A phenylalanine in a loop, just beyond a pair of glutamates, distinguished the site on this target, a peptidase A2 domain-containing protein from Lachnospiraceae. The binder was an antibody Fv. Its heavy and light chain residues are marked HC and LC, and numbering runs sequentially along each chain. All structures and binding outcomes described here were computed, not measured.

Target sequence: MKQYNVPMELMGNILMLDVSLWSKKVNRFRNMMLVFDTGASVTTISKDILYQLGYDISSAKKTRITTASGIAYVDIVTIEKIKIGELIIENLEVYAHSFPEESFSVGVIGLNLMIDFNVLLDFQNRQIIWKEY

Starting design: VH: EVKLDETGGGLVQPGRPMKLSCVASGFKFSWYAMNWVRQSPEKGLEWVAQIQKKVLSYETYYSDSVKGRFTISRDDSKSSVYLQMNNLRVEDMGIYYCTGSTKLREYWGQGTSVTVSS VL: DVVMTQTPLSLPVSLGDQASISCRSSQSYLPGGRPIKVRWYLQKPGQSPKVLIYKNTNRESGVPDRFSGSGSGTDFTLKISRVEAEDLGVYFCSQTNDGRQTFGGGTKLEIK

Computed backbone of the complex, before any changes:
Amino acid sequence: MKQYNVPMELMGNILMLDVSLWSKKVNRFRNMMLVFDTGASVTTISKDILYQLGYDISSAKKTRITTASGIAYVDIVTIEKIKIGELIIENLEVYAHSFPEESFSVGVIGLNLMIDFNVLLDFQNRQIIWKEY
Amino acid sequence: EVKLDETGGGLVQPGRPMKLSCVASGFKFSWYAMNWVRQSPEKGLEWVAQIQKKVLSYETYYSDSVKGRFTISRDDSKSSVYLQMNNLRVEDMGIYYCTGSTKLREYWGQGTSVTVSS
Amino acid sequence: DVVMTQTPLSLPVSLGDQASISCRSSQSYLPGGRPIKVRWYLQKPGQSPKVLIYKNTNRESGVPDRFSGSGSGTDFTLKISRVEAEDLGVYFCSQTNDGRQTFGGGTKLEIK
């Protein structure tokens, strides 16, 4: 219960993680792959995916963030449940973002999901190990 | 240059199966949802099926008229999408187009003809 | 399902005329409050449909600026400012709801 072993997927040189997001539209999990990105402060999901899952972005609260190119505004959406292997996180705040038209990615897992764990990239056994501390 | 090449059409008797294939080039195939759309004089253009990209777990969707009879699949290593059509009916006849889509972009093939006749 | 209704079914024109084709959706919004976004296509005899307009108003690459799309809510319009011979064929509209696509019935643009 204090350690979760999650399969690793590499798409080229990009580390991907299988996740399941709760769909409010059909009341079940929807499976997808997100980029594992320690450079992202907050987990970010495509606006299109969030709409498809039944989350309302049109009335979502916005927040101001500072980027290298200046100040940007992003929508904040609370995901009811996110599942990573056997790990379930409830009521996770994520940023809603419009991804480039031609992109394989539909979202990134950022530090707000990782900070409560010791996270080990085990390339030898092709897994990511999440340990509670 | 984007190219989608459908093959496998032809004449088939009602109740029999047929498999369509589509080979794509000129775009990043694994980044696109792939679809089949058919066209007939009676019904016009009709979406048939979609298979999502790998990062969306290759999820499949079907129109109600084909659900349970047709199976869409893809092989990203071959840049190919397939439609297995079982228990074909006369109302399934038409030109079948392979399409690739994102939210803003949509590519079309030239179509392959499916004739369902005794 | 969102039903797309096109009018007219046939539109006879002379070369150089302005043409206007209408598409109406059965509802104003998709689930989650998303507005209807329409694509317009031209299908020439013996060819597959080709995208002209996406997201109601955006011309696809290589589409002449005599084509323009407009509309919102339930009512959408494709206009051709000066019809040329290469513009003849059948025009379709479509919308997509979470991968499910529905098409209008078509409008044949033809010479008087």

The first mutant had proline in place of HC Tyr32, alanine in place of HC Glu59, isoleucine in place of HC Arg105 and leucine in place of HC Tyr107. HC Tyr32 had hydrogen-bonded to target Glu102, which HC Tyr107 grazed. Salt bridges had joined HC Glu59 to target Arg30, and HC Arg105 to target Glu101 and Glu102. Following these substitutions, the Fv was predicted to bind far more weakly. No reliable pose emerged. The loss of charge pairing was a plausible cause, though no single substitution could be blamed. The starting design remained the template, the best design so far and the basis for further mutants.

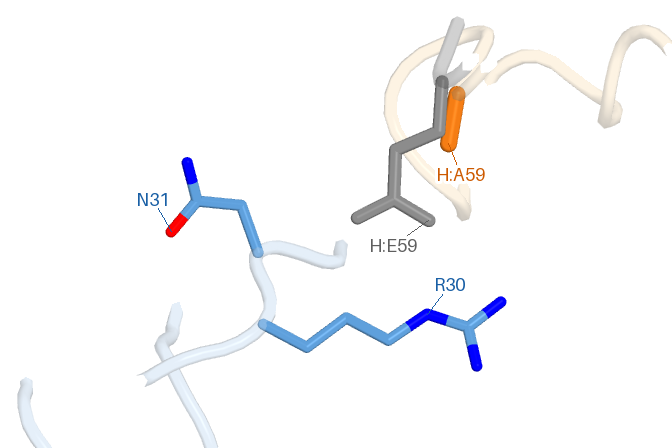
Alanine (orange) in place of HC Glu59 (gray), with target Arg30 and Asn31 (blue). Here and below, any dashes link polar atoms that lie close in one sampled model; the description keeps to bonds found in a majority of the models.

Serine was tried in place of HC Thr102, a CDR-H3 residue that had brushed target Glu101. Against the target, this variant performed better than the template in the predictions, and replaced it. The serine only skimmed target Glu101 and Glu102. Elsewhere, HC Lys53 gained a hydrogen bond to the backbone of target Phe104 and LC Arg34 escaped the like charge of target Lys25, although HC Tyr32 stopped packing against Glu102. Removing a methyl group may have let the loops settle differently.

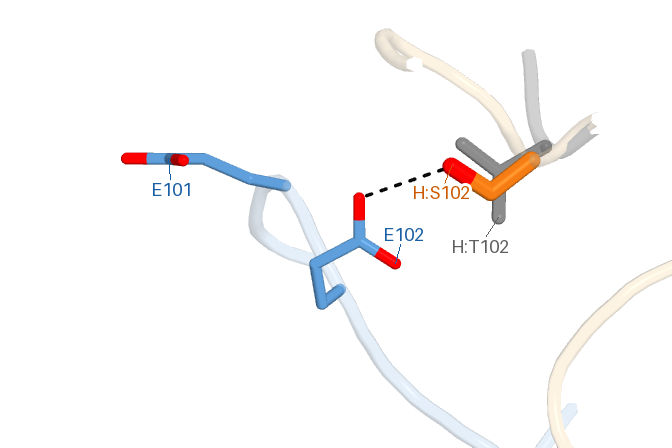
Serine in place of HC Thr102, with target Glu101 and Glu102.

The next mutant carried tyrosine in place of HC Lys103, which had lightly touched target Asp48, Ser98 and Glu101. The substitution was expected to weaken the complex and was dropped. The tyrosine found no lasting partner. A flexible, positively charged side chain probably suited these acidic surroundings better than a neutral ring.

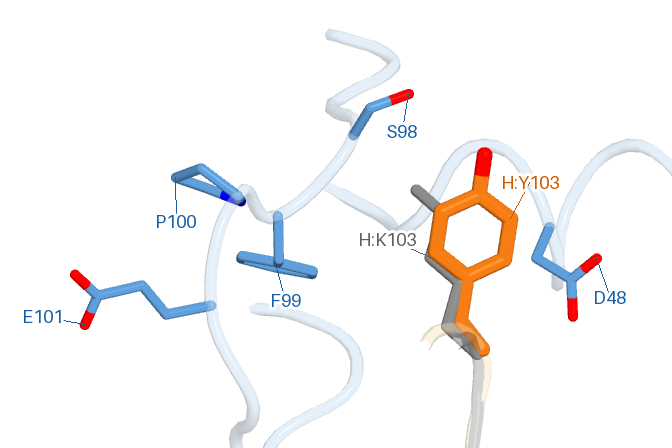
Tyrosine in place of HC Lys103, with target Asp48 and Ser98 through Glu101.

Tyrosine in place of HC Ser102 was paired with tryptophan in place of LC Arg34. The serine had skimmed target Glu101 and Glu102, and the arginine had rested on target Tyr51. The computed verdict was a probable loss in affinity, and the template stood. The tryptophan kept the Tyr51 contact, while the new tyrosine hydrogen-bonded to the backbone of target Glu101 and Ser103. However, HC Lys53 lost its bonds to the target backbone, and HC Glu59 no longer packed against target Arg30. The new contacts may have cost more than they returned.

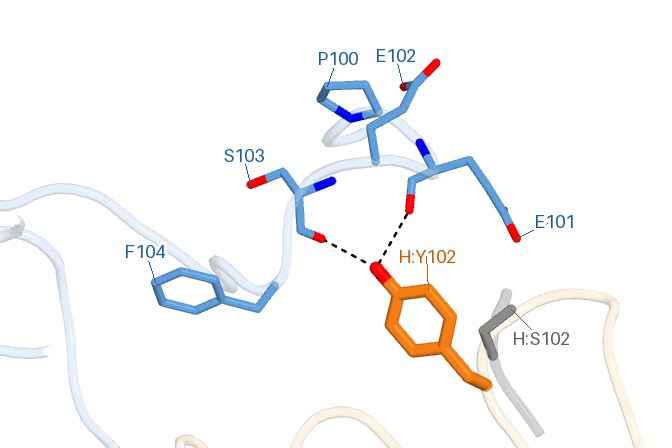
Tyrosine in place of HC Ser102, with target Pro100 through Phe104.

In CDR-H2, tyrosine was put in place of HC Lys53, which had hydrogen-bonded to the backbone of target Ser103 and Phe104. After this change, the Fv was predicted to bind more strongly, and it became the template. The tyrosine kept the bond to Phe104 and also packed against that residue. LC Lys55 gained a salt bridge to target Glu101, while HC Trp31 lost its packing against target Glu102 and Ser103. The advantage likely came from combining a hydrogen-bonding group with a nonpolar face in one side chain.

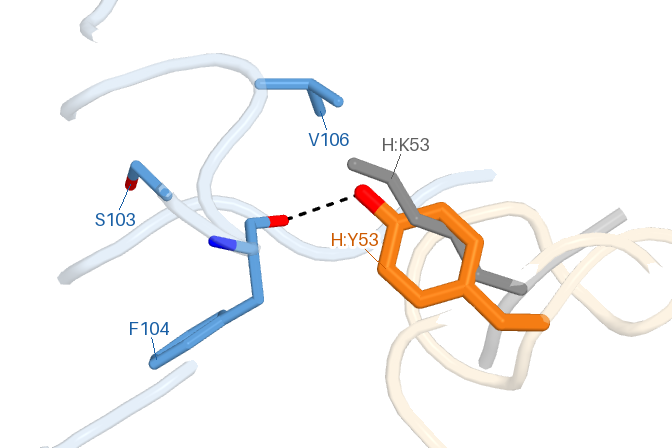
Tyrosine in place of HC Lys53, with target Ser103, Phe104 and Val106.

Another mutant had valine in place of HC Leu56, which had lain against target Ile49 and Val106. In the predictions it performed far worse than the template and was set aside. The valine reached Val106 but not Ile49. HC Val55 picked up target Met16, and HC Glu59 lost its packing against target Arg30. The smaller side chain may have left this hydrophobic patch underfilled.

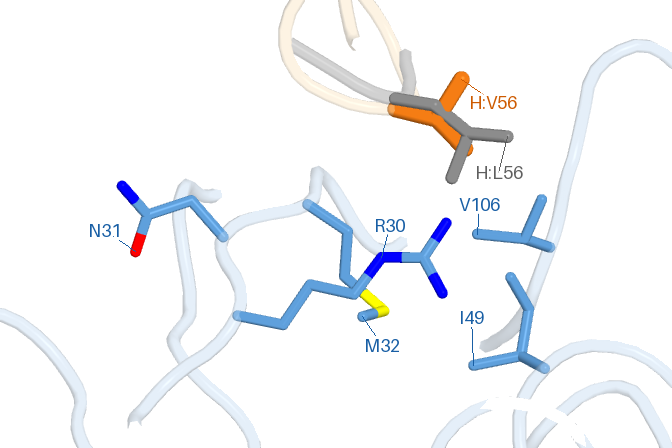
Valine in place of HC Leu56, with target Arg30, Ile49 and Val106.

Isoleucine was then tried in place of the same HC Leu56, the partner of target Ile49 and Val106. This substitution was expected to leave the complex about as stable as before, and leucine stayed. Isoleucine also kept Val106 and lost Ile49, so that loss alone could not explain the valine result. Side-chain volume, which leucine and isoleucine share, seemed the likelier requirement.

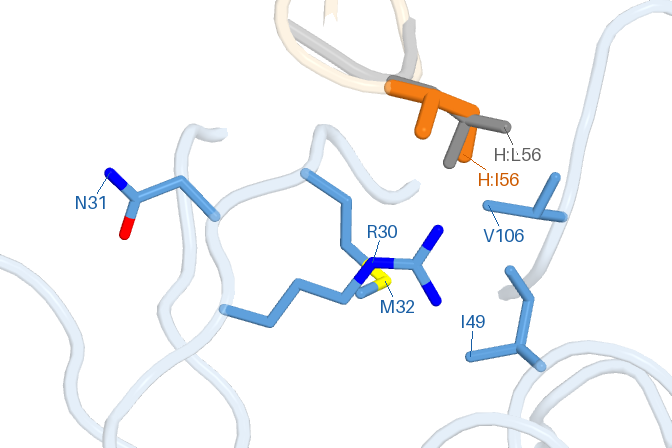
Isoleucine in place of HC Leu56, with target Arg30, Ile49 and Val106.

Tryptophan in place of HC Tyr53 came together with tyrosine in place of HC Leu104. The old tyrosine had engaged target Phe104, and the leucine had grazed target Glu101 and Glu102. The calculations pointed to a probable large loss in affinity, and neither change was kept. No dependable pose was found, so contacts could not explain the result. Both side chains had grown, making crowding one possibility.

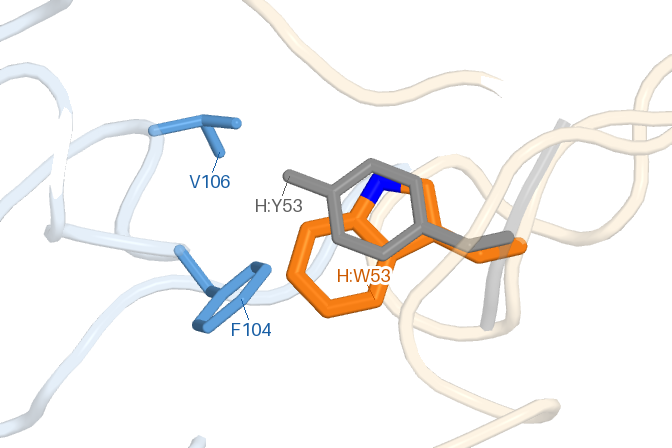
Tryptophan in place of HC Tyr53, with target Phe104 and Val106.

Valine in place of HC Tyr53, the partner of target Phe104, was combined with proline in place of LC Asp98, which had formed a salt bridge with target Lys25 and a hydrogen bond with target Gln52. With these substitutions, the Fv was predicted to bind far more weakly, and the template was retained. The complex could not be modelled with confidence. Neither new side chain could supply the former polar bonds, and proline may also have distorted CDR-L3.

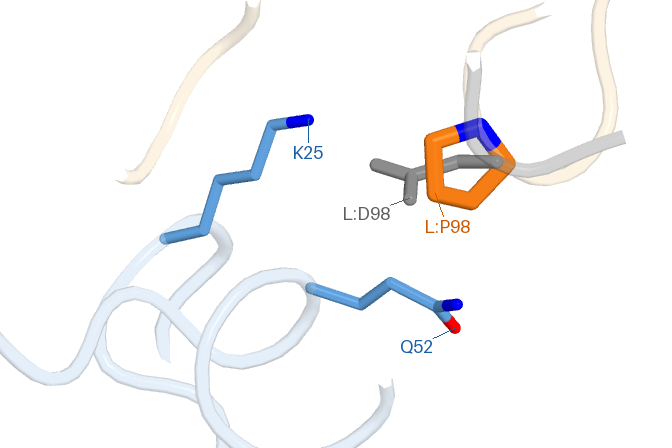
Proline in place of LC Asp98, with target Lys25 and Gln52.

Threonine was introduced in place of HC Glu59, which had lain along target Arg30 and paired with its charge. Against the target, this variant's computed performance fell below the template's, so glutamate stayed. The threonine made no persistent contact, presumably because it lacked both the reach and the charge to hold the arginine.

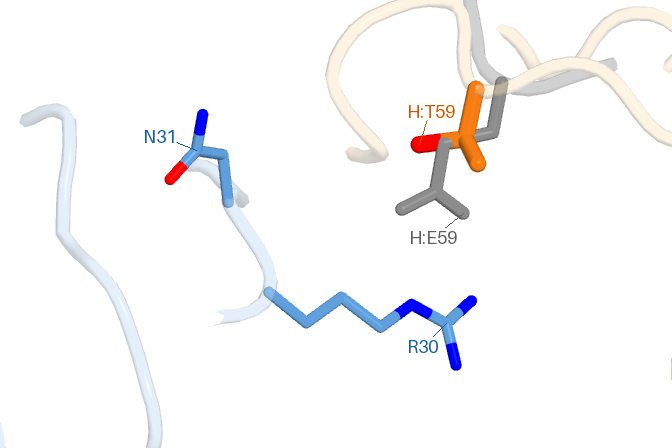
Threonine in place of HC Glu59, with target Arg30 and Asn31.

In CDR-L1, tyrosine was tried in place of LC Gly32, which had just reached target Tyr51. The change was expected to leave the strength of the complex essentially unaltered, and it was not carried forward. The ring packed against target Tyr51, Gly54 and Asp56. The contacts did not reveal why this extra packing brought no benefit.

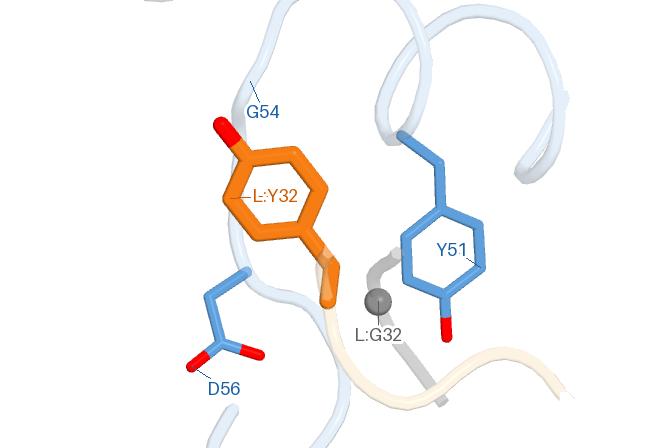
Tyrosine in place of LC Gly32, with target Tyr51, Gly54 and Asp56.

A further mutant had aspartate in place of HC Leu104 and glutamate in place of LC Asp98. The leucine had brushed target Glu101 and Glu102, while the old aspartate had bonded to target Lys25 and Gln52. The prediction was a probable gain in affinity, and this mutant became the template. LC Glu98 kept the salt bridge and the packing against Gln52, but not the hydrogen bond. The backbone of HC Asp104 hydrogen-bonded to target Glu101, although this brought like charges close, and LC Lys55 lost its bridge to Glu101. HC Trp31 regained target Ser103, and HC Lys103 packed against target Pro100. A closer fit to the target loop may have outweighed the repulsion, but neither substitution was tested alone.

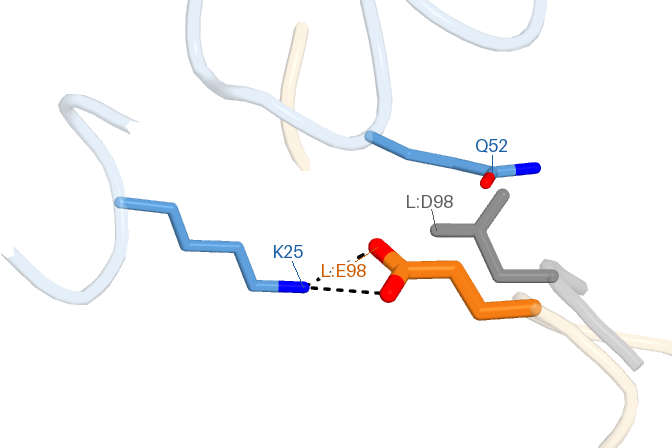
Glutamate in place of LC Asp98, with target Lys25 and Gln52.

Isoleucine in place of HC Ser57 was accompanied by aspartate in place of LC Pro31, tyrosine in place of LC Lys37 and histidine in place of LC Asn97. Only the serine had made steady contact, packing against target Asn31 and hydrogen-bonding to its backbone. Following these changes, the Fv was predicted to bind more strongly, and all four entered the template. The isoleucine lay along target Asn31, Met32 and Met33. LC Asp31 formed a salt bridge with target Lys25, which LC His97 grazed, while LC Tyr37 found no regular partner. HC Lys103 also gained packing against target Phe99. The added charge pair and the broader packing were both plausible contributors.

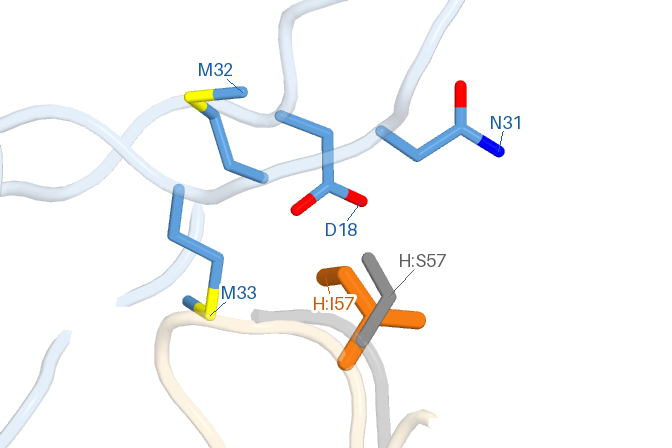
Isoleucine in place of HC Ser57, with target Asp18, Asn31, Met32 and Met33.

Threonine was then put in place of HC Ile57, which had covered target Asn31 through Met33. This variant was predicted to perform on par with the template, which was kept. The threonine held Asn31 and Met32 but lost Met33, suggesting that this particular contact contributed little.

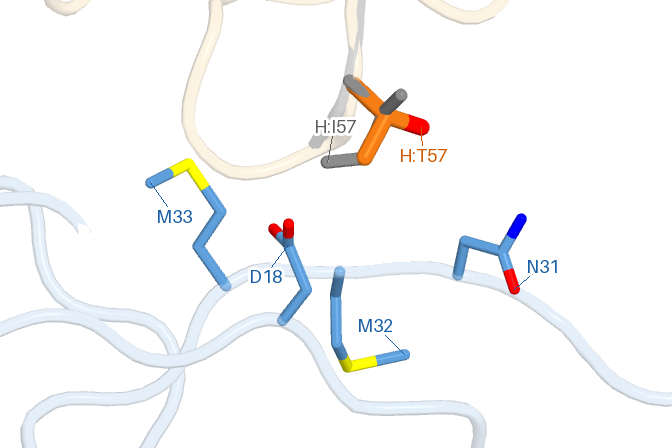
Threonine in place of HC Ile57, with target Asp18, Asn31, Met32 and Met33.

The best design overall carried HC Tyr53, Ile57, Ser102 and Asp104 with LC Asp31, Tyr37, His97 and Glu98. It was predicted to bind far better than the starting design, and its interface was modelled with confidence.

Final design: VH: EVKLDETGGGLVQPGRPMKLSCVASGFKFSWYAMNWVRQSPEKGLEWVAQIQYKVLIYETYYSDSVKGRFTISRDDSKSSVYLQMNNLRVEDMGIYYCTGSSKDREYWGQGTSVTVSS VL: DVVMTQTPLSLPVSLGDQASISCRSSQSYLDGGRPIYVRWYLQKPGQSPKVLIYKNTNRESGVPDRFSGSGSGTDFTLKISRVEAEDLGVYFCSQTHEGRQTFGGGTKLEIK

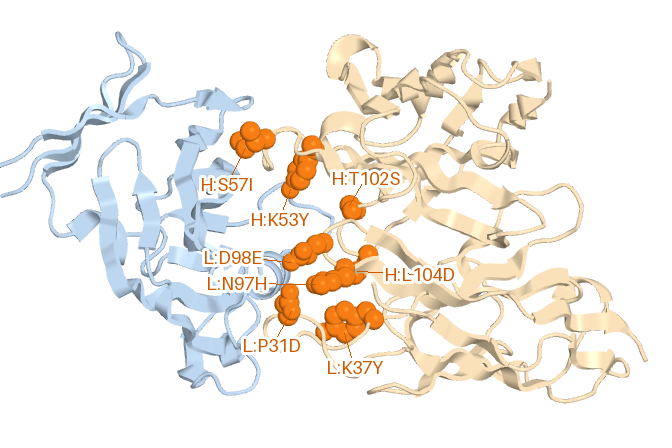
The whole final complex, with the target pale blue, the binder pale orange and the side chains that differ from the start as orange spheres.

The predictions favored a binder whose CDR-H2 covered the target's hydrophobic surface, with tyrosine at HC 53 to pack against and hydrogen-bond to target Phe104, and a leucine-sized side chain at HC 56 against target Val106. Either isoleucine or threonine served at HC 57. HC Trp31, Lys54 and Val55 engaged target Phe104, Glu9 and Met33 respectively, but were never varied.

Around this core, the predictions mostly favored complementary charge: glutamate at HC 59 for target Arg30, and lysine at HC 103 beside the acidic loop, with a small serine at HC 102. Acids at LC 31 and LC 98, facing target Lys25, and aspartate at HC 104 were supported only in combination with other changes. The substitutions to avoid were those that shrank HC 56 or removed the charge at HC 59 or HC 103. Combinations that put large rings at HC 102 or HC 104, or replaced HC Tyr53, were also disfavored.